A tyrosine with an aspartate for a neighbor marks the largely helical binding site on our target, a homing endonuclease LAGLIDADG domain-containing protein from Candidatus Pacearchaeota. The binder is an antibody Fv. All structures and binding effects here are computed, not measured.

Target: MKLKPSAKMKRRYLLIRGGKKDIENAILDYIGILGWANSSPYFVGQKGKEWILAVNRKELDRVKASFAVYPEKIEVIKVSGTLRGIK

Starting binder: VH: QVQLVQSGAEVKKPGASVKVSCKASGYTYGVNLINWVRQATGQGLEWMGWMNMKYGRAGYAQKFQGRVTMTRNTSISTAYMELSSLRSEDTAVYYCARLQPSFDSGGGDYLGVWGQGTTVTVSS VL: QSVLTQPPSVSAAPGQKVTISCSGSSSNIGKFSVYWYQQLPGTAPKLLIYSNNQRPSGIPDRFSGSKSGTSATLGITGLQTGDEADYYCGTGDADVTLAHVFGGGTKLTVL

The predicted pose of the binder on its target:
């Protein structure tokens, strides 16, 4: 049996002020390892002091909620459907 | 299965405070946010805020900023909502409700399990 | 004024069908899943529909939900007198993380 390419995941890009480890821990604490896999977070790079994080569009709101409840401050500065829109 | 059991009815005078408790029993996994929603007689539902049982962090609706405090005691699985500087328009039934994750498209989590409600009457 | 707009009342005879609308905006219904609650007199709200059109266990299939654009609809067929209740729609809010916004409620009368 041949595996077909998966359908393209639509992404959202977040510009985030906060520690990289805090961002990762917040997501894992809130939605667990399955939620991490579903959100497929990927650090694209940095813009100054802020991280650029790509996530599955369907999970954006859970990712934002994870930052809101986390005890260390994680601030979402901007959200865009394109990487260009983050710059 | 989660059940939420709230403290009994309260009668208060204007200017006082009230603290309503919400004890969670049964099994809870993952996200454990307790929300507070109130309903004045003959009126609709009004969201007041959320509190995370694990970390104790809370977020409040703008209308209640400065008057509401949401806390918990993890050793007895109990959430609390305290509303200060009470006025007659705070007369309502106060509900706690647990956030349930939605795993389908659309992304919205919802209030799936509700406490029985606590009637708070503010009168002179 | 509620954030989401519902008709204040609807009525129909036993056995008939009724729909209850819920109108919002791009920042709430247009972005988030819609849920519906039934509130029988003197009781706490009970989850009726989640994720726009999903029924929790124990909710009969004569209750249905749908969402289109910035509006949602609750459908009830085979009306029974026990369906007399207030019905609320709810959803999230793009401007306030973890907030819940509700409709003003619809009183269903079964005549």
């Amino acid at each position: 049996m041949k595996l077909k390419p998966s359908a393209k995941m639509k992404r959202r890009y977040l510009l985030i002020r906060g520690g990289k480890k805090d961002i990762e821990n917040a997501i894992l604490d809130y939605i667990g390892i399955l939620g991490w896999a579903n959100s497929s977070p990927y650090f694209v790079g940095q813009k100054g002091k802020e991280w650029i994080l790509a996530v599955n569009r369907k999970e954006l709101d859970r990712v934002k909620a994870s930052f809101a409840v986390y005890p260390e401050k994680i601030e979402v500065i901007k959200v865009s459907g394109t990487l260009r829109g983050i710059k | 299965q989660v059940q939420l059991v709230q403290s009994g009815a309260e009668v208060k005078k204007p200017g006082a405070s009230v603290k309503v408790s919400c004890k969670a029993s049964g099994y809870t996994y993952g996200v454990n946010l307790i929300n507070w929603v109130r309903q004045a007689t003959g009126q609709g539902l009004e969201w007041m805020g959320w509190m995370n049982m694990k970390y104790g962090r809370a977020g409040y609706a703008q209308k209640f900023q400065g008057r509401v405090t949401m806390t918990r005691n993890t050793s007895i699985s109990t959430a609390y909502m305290e509303l200060s500087s009470l006025r007659s328009e705070d007369t309502a039934v106060y509900y706690c409700a647990r956030l349930q994750p939605s795993f389908d498209s659309g992304g919205g989590d919802y209030l799936g399990v509700w406490g029985q409600g606590t009637t708070v009457t503010v009168s002179s | 004024q509620s954030v989401l707009t519902q008709p204040p009342s609807v009525s129909a005879a036993p056995g008939q069908k009724v729909t209850i609308s819920c109108s919002g905006s791009s920042s709430n219904i247009g972005k988030f899943s819609v849920y519906w609650y039934q509130q029988l007199p003197g009781t706490a709200p009970k989850l009726l529909i989640y994720s726009n059109n999903q029924r929790p266990s124990g909710i009969p299939d004569r209750f249905s939900g749908s969402k289109s654009g910035t509006s949602a609809t609750l459908g009830i067929t085979g009306l029974q007198t026990g369906d007399e209740a207030d019905y609320y729609c709810g959803t999230g809010d793009a401007d306030v993380t973890l907030a819940h916004v509700f409709g003003g409620g619809t009183k269903l009368t079964v005549l």

Binder residues are tagged HC (heavy chain) or LC (light chain) and numbered sequentially along each chain. Untagged residues are the target's. Each mutant is built from and compared with the baseline, the best design so far.

## Mutant 1: HC Y55 and LC T97

Introducing HC Y55→F and LC T97→R lowers predicted affinity. HC Y55, in CDR-H2, hydrogen-bonds to D29 and rests against Y70 and P71, while LC T97, in CDR-L3, touches A65. Phenylalanine lacks the bonding hydroxyl, and arginine may suit a small nonpolar partner poorly. The mutant has no reliable pose to confirm either explanation.

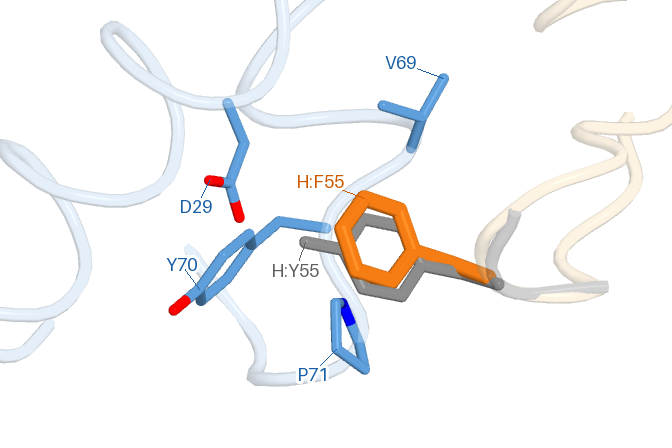
HC Y55→F is overlaid on the baseline pose near D29, Y70 and P71, with the old side chain gray, the new one orange and target residues blue. Dashes in these pictures mark polar contacts in a single prediction; only those that persist from model to model count as bonds in the text.

## Mutant 2: HC Y55 and LC A94

The HC Y55→K, LC A94→W mutant is predicted to bind far less strongly. Lysine could in principle pair with D29, but it gives up the ring lying against Y70 and P71. Tryptophan adds bulk at a CDR-L3 position that had no stable target contact. Where either settles is uncertain.

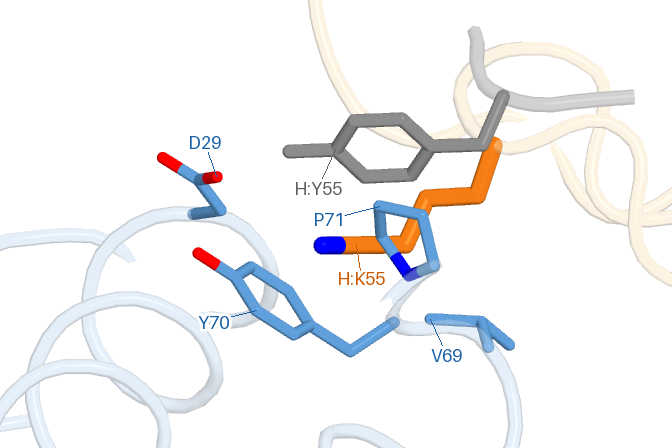
HC Y55→K is overlaid on the baseline pose near D29, Y70 and P71.

## Mutant 3: HC Y55 and LC L98

Once HC Y55→I and LC L98→R are in place, the binder is expected to hold the target more loosely. Isoleucine offers D29 no hydrogen bond, and arginine puts a charge where the CDR-L3 leucine met A65. Either could be costly, though the complex cannot be modelled with confidence.

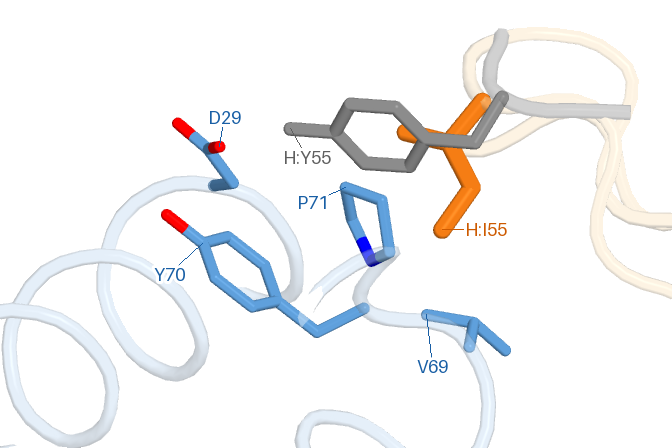
HC Y55→I is overlaid on the baseline pose beside D29, Y70 and P71.

## Mutant 4: HC R57 and LC T97

Evaluated together, HC R57→W and LC T97→G badly hurt predicted binding. HC R57, in CDR-H2, donates a hydrogen bond to the Y70 backbone, which a rigid tryptophan may not reach. Glycine removes the side chain touching A65. No dependable pose emerges, and the starting design remains the baseline.

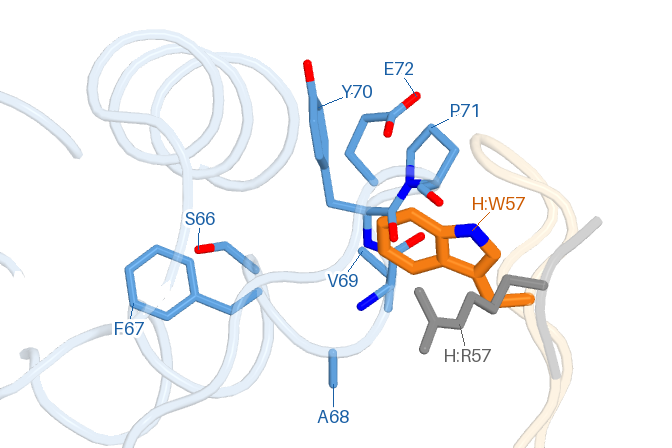
HC R57→W is overlaid on the baseline pose near A68, V69 and Y70.

## Mutant 5: HC N52 and HC F103

With HC N52→R and HC F103→Y, predicted binding surpasses the baseline's. The CDR-H2 asparagine simply leaned on V69. Arginine keeps that contact, forms a salt bridge with D29 and hydrogen-bonds to its backbone, although HC Y55 loses touch with Y70. Neither ring at HC 103, in CDR-H3, steadily engages the target, so arginine is the likelier, but unproven, contributor. Both swaps carry forward.

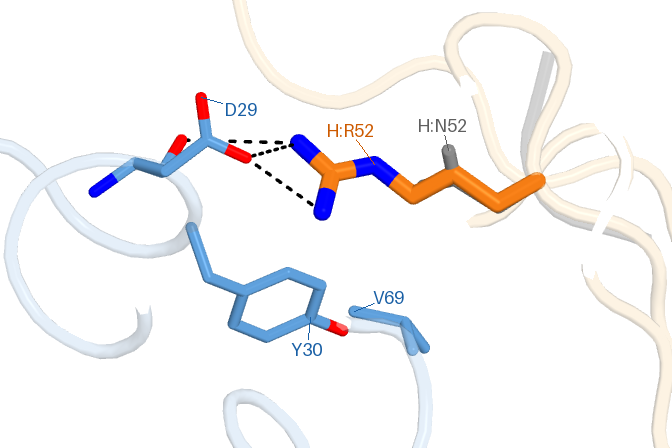
HC N52→R is shown with D29, Y30 and V69.

## Mutant 6: HC R52 and HC S105

If we introduce HC R52→I and HC S105→K, we see much looser predicted binding. Isoleucine cannot reproduce arginine's polar bonds to D29. Lysine replaces a CDR-H3 serine that only grazed K58 and E59. Losing the hold on D29 is a plausible cause, but the pose is unresolved.

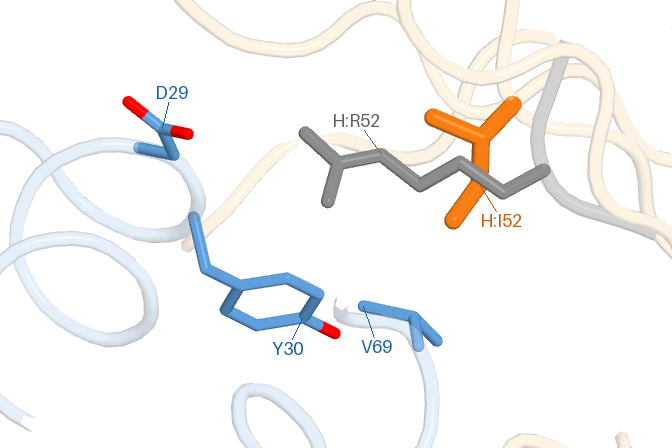
HC R52→I is shown with D29, Y30 and V69.

## Mutant 7: LC K31 and LC F32

Introducing LC K31→I and LC F32→I reduces predicted affinity. Both CDR-L1 residues engaged D61, lysine through a salt bridge and phenylalanine through packing. The bridge disappears and LC I32 only brushes D61, suggesting that branched hydrocarbons serve this acid poorly. A new backbone hydrogen bond from HC G107 to R62 apparently cannot compensate.

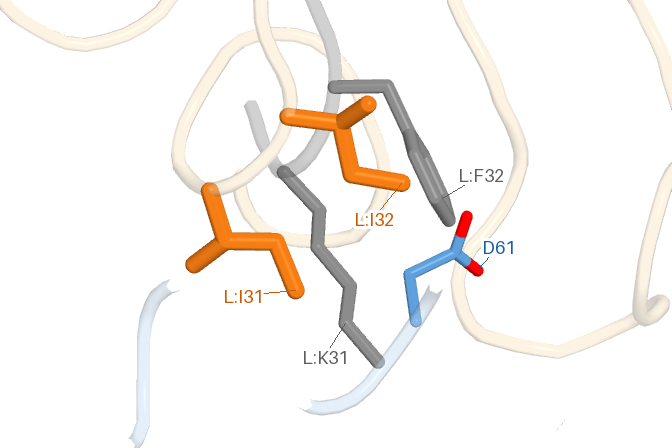
LC K31→I and LC F32→I are shown with D61.

## Mutant 8: HC V31 and HC R52

The HC V31→L, HC R52→L mutant is expected to bind much less strongly. HC V31, in CDR-H1, sits against Y30, where a larger side chain might crowd. Leucine at HC 52, like isoleucine, has no charge to offer D29. Without a trustworthy pose, both remain inferences.

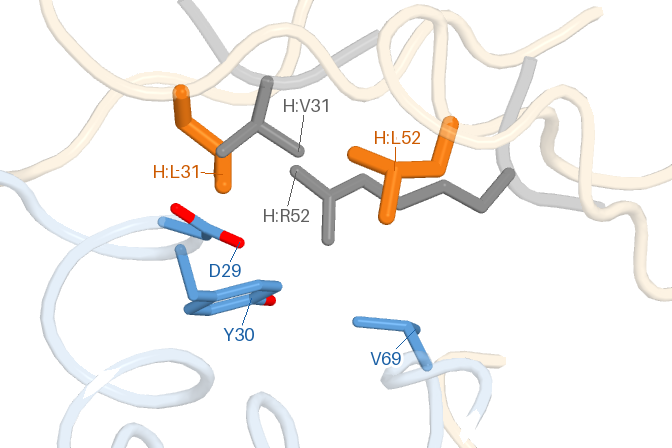
HC V31→L and HC R52→L are shown with D29, Y30 and V69.

## Mutant 9: HC S102 and HC S105

Once HC S102→H and HC S105→L are made, the modelled binder holds far more loosely. The pose shifts, and R62 loses both its hydrogen bond to the HC 102 backbone and its salt bridge with HC D109. HC Y103 now lies against R62, while HC L105 skims Y30, I31 and G32. Small serines may let CDR-H3 sit where its polar groups reach R62.

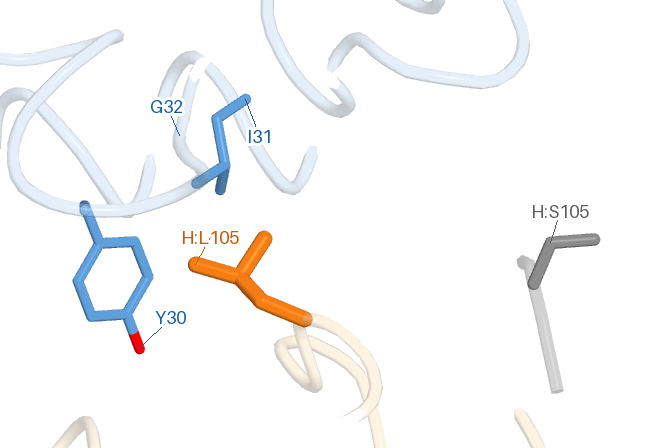
HC S105→L is shown near Y30, I31 and G32, with the old binder overlaid on the new pose.

## Mutant 10: HC L33 and LC K31

Assessed as a pair, HC L33→Y and LC K31→H sharply weaken predicted binding. HC L33, in CDR-H1, nestles against Y30, where tyrosine may be too bulky. Histidine, usually neutral, is a doubtful substitute in the salt bridge with D61. The pose is too uncertain to check either idea.

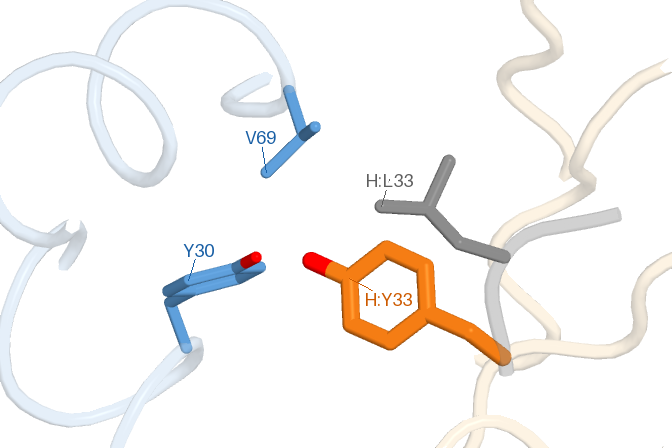
HC L33→Y is shown with Y30 and V69.

## Mutant 11: LC F32 and LC T97

With LC F32→P and LC T97→I, computed binding exceeds the baseline's. Isoleucine extends threonine's contact with A65 to K64, plausibly because it offers more nonpolar surface. Proline scarcely reaches D61, and HC R57 loses its bond to the Y70 backbone, so the added packing may outweigh these losses. Both swaps enter the baseline.

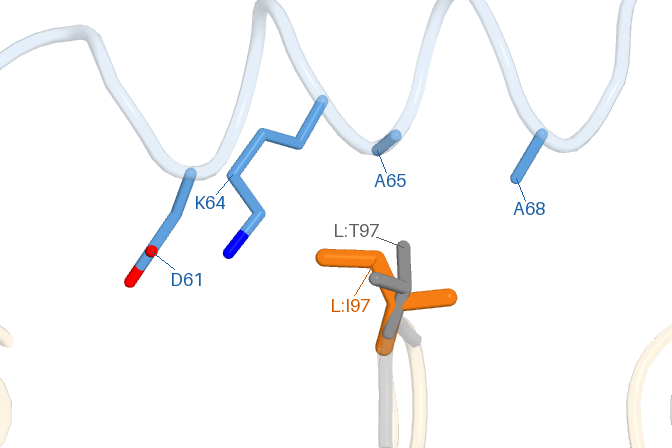
LC T97→I is shown with D61, K64, A65 and A68.

## Mutant 12: HC P101 and LC P32

If we introduce HC P101→L and LC P32→F, we see tighter predicted binding. The CDR-H3 proline touched only Y30, whereas leucine also reaches I31 and R62. The restored phenylalanine again covers D61. Hydrogen bonds form from HC Y103 to the I31 backbone and from the HC G108 backbone to R62, perhaps because the loop is freer. HC R57 also regains the Y70 backbone. Both swaps are kept.

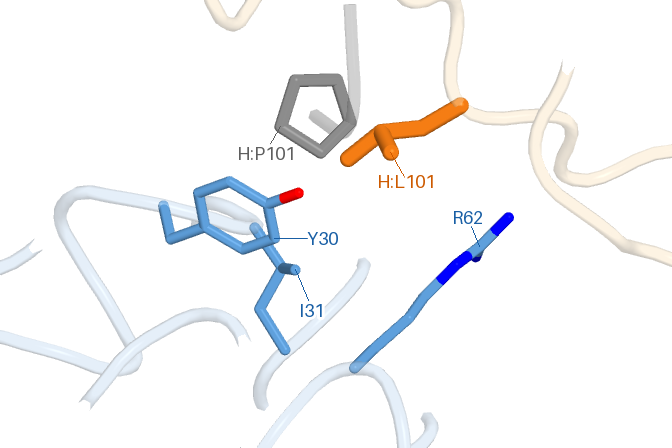
HC P101→L is shown with Y30, I31 and R62.

## Mutant 13: HC R57 and LC K31

Introducing HC R57→K and LC K31→R raises predicted affinity. HC K57 retains the V69 contact and the Y70 backbone bond while adding a bond to the A68 backbone. Its compact amino group may fit well between those carbonyls. LC R31 preserves the D61 salt bridge, though it lies near the like-charged K64. The pair carries forward, with the credit undivided.

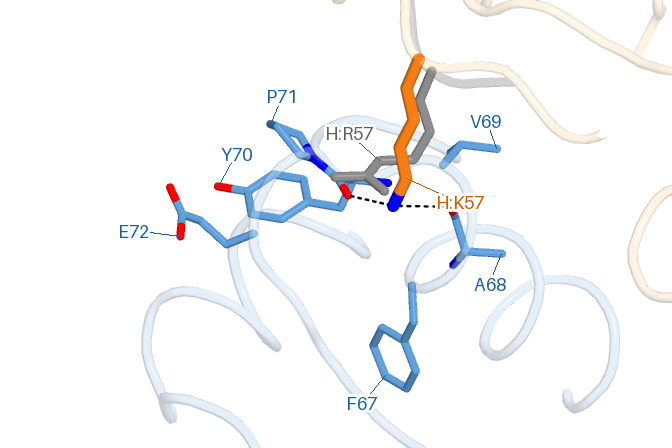
HC R57→K is shown with A68, V69 and Y70.

## Mutant 14: HC Y55 and LC F32

The HC Y55→R, LC F32→S mutant is predicted to bind less strongly. Arginine forms a salt bridge with D29 and still meets P71, but tyrosine's packing against D29 is gone, and serine hardly touches D61. HC L33 and HC R52 gain contact with Y30 as HC L101 loses it, and HC Y103 releases the I31 backbone. The added charge pair seems not to repay these losses.

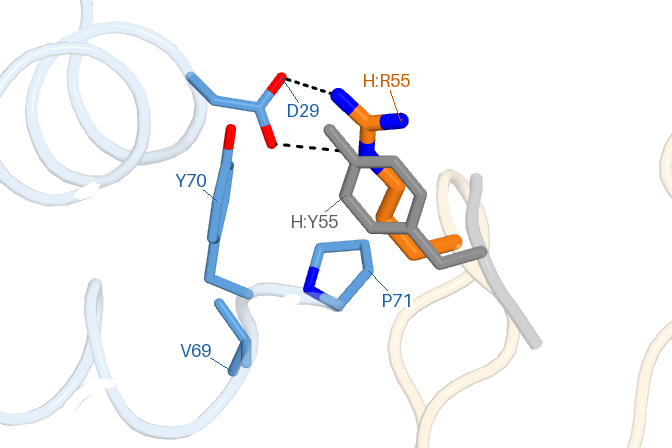
HC Y55→R is shown with D29, Y70 and P71.

## Mutant 15: HC K54 and LC F32

Evaluated together, HC K54→H and LC F32→K hurt predicted binding. HC K54, in CDR-H2, forms a salt bridge with D29, whereas histidine makes no lasting contact. LC K32 trades ring packing for a salt bridge with D61, and HC Y55 regains Y70. The new bridge may add little because LC R31 already pairs with that acid.

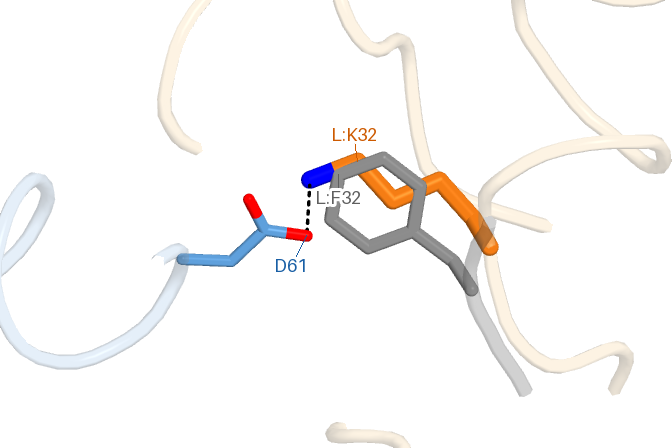
LC F32→K is shown with D61.

## Mutant 16: HC K57 and HC Y103

With HC K57→M and HC Y103→E, predicted binding resembles the baseline's. Methionine replaces lysine's hydrogen bonds with packing along V69, Y70 and P71. Glutamate gives up tyrosine's contacts with I31 and L34 and only grazes N38. Backbone-mediated bonds appear from HC R52 to V69, HC G106 to E59 and HC G107 to R62, while HC G108 releases R62. Gains and losses seem to cancel, and neither swap is kept.

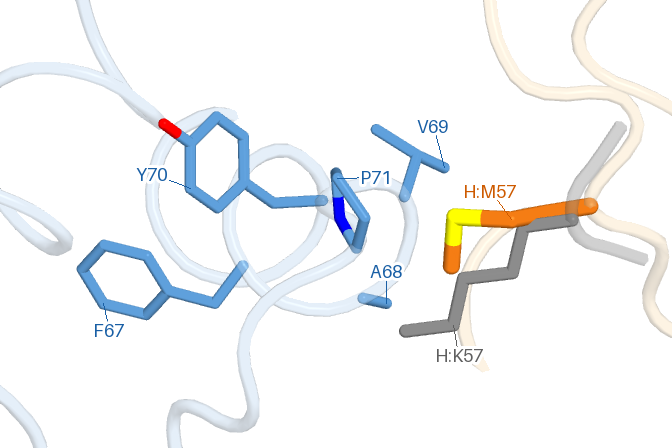
HC K57→M is shown with V69, Y70 and P71.

## What the target favors

Mutant 13 is the best design, predicted to bind far better than the start and with a confidently modelled interface. It carries HC N52→R, HC R57→K, HC P101→L, HC F103→Y, LC K31→R and LC T97→I.

Final binder: VH: QVQLVQSGAEVKKPGASVKVSCKASGYTYGVNLINWVRQATGQGLEWMGWMRMKYGKAGYAQKFQGRVTMTRNTSISTAYMELSSLRSEDTAVYYCARLQLSYDSGGGDYLGVWGQGTTVTVSS VL: QSVLTQPPSVSAAPGQKVTISCSGSSSNIGRFSVYWYQQLPGTAPKLLIYSNNQRPSGIPDRFSGSKSGTSATLGITGLQTGDEADYYCGTGDADVILAHVFGGGTKLTVL

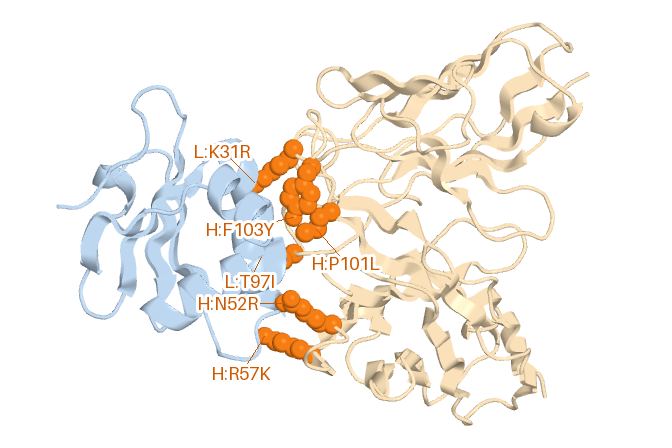
The final complex shows the target in pale blue, the binder in pale orange and side chains that differ from the start as orange spheres.

Since every swap came paired, preferences at single positions are inferred. The predictions favor surrounding D29 with positive charges at HC 52 and 54 and tyrosine at HC 55. They favor meeting D61 with a positive LC 31, preferably beside phenylalanine at LC 32, and holding R62 with HC D109 and the CDR-H3 backbone. Aliphatic side chains suit HC 31, 33 and 101 against Y30 and V69, alongside HC W50, and suit LC 97 and 98 against A65. At HC 57, a long, flexible side chain such as lysine fits the stretch from A68 to Y70.

The predictions disfavor replacing HC Y55, removing the charges that face D29 or D61, and putting arginine against A65. They also argue against large rings at HC 33 or 57 and against enlarging the serines at HC 102 and 105.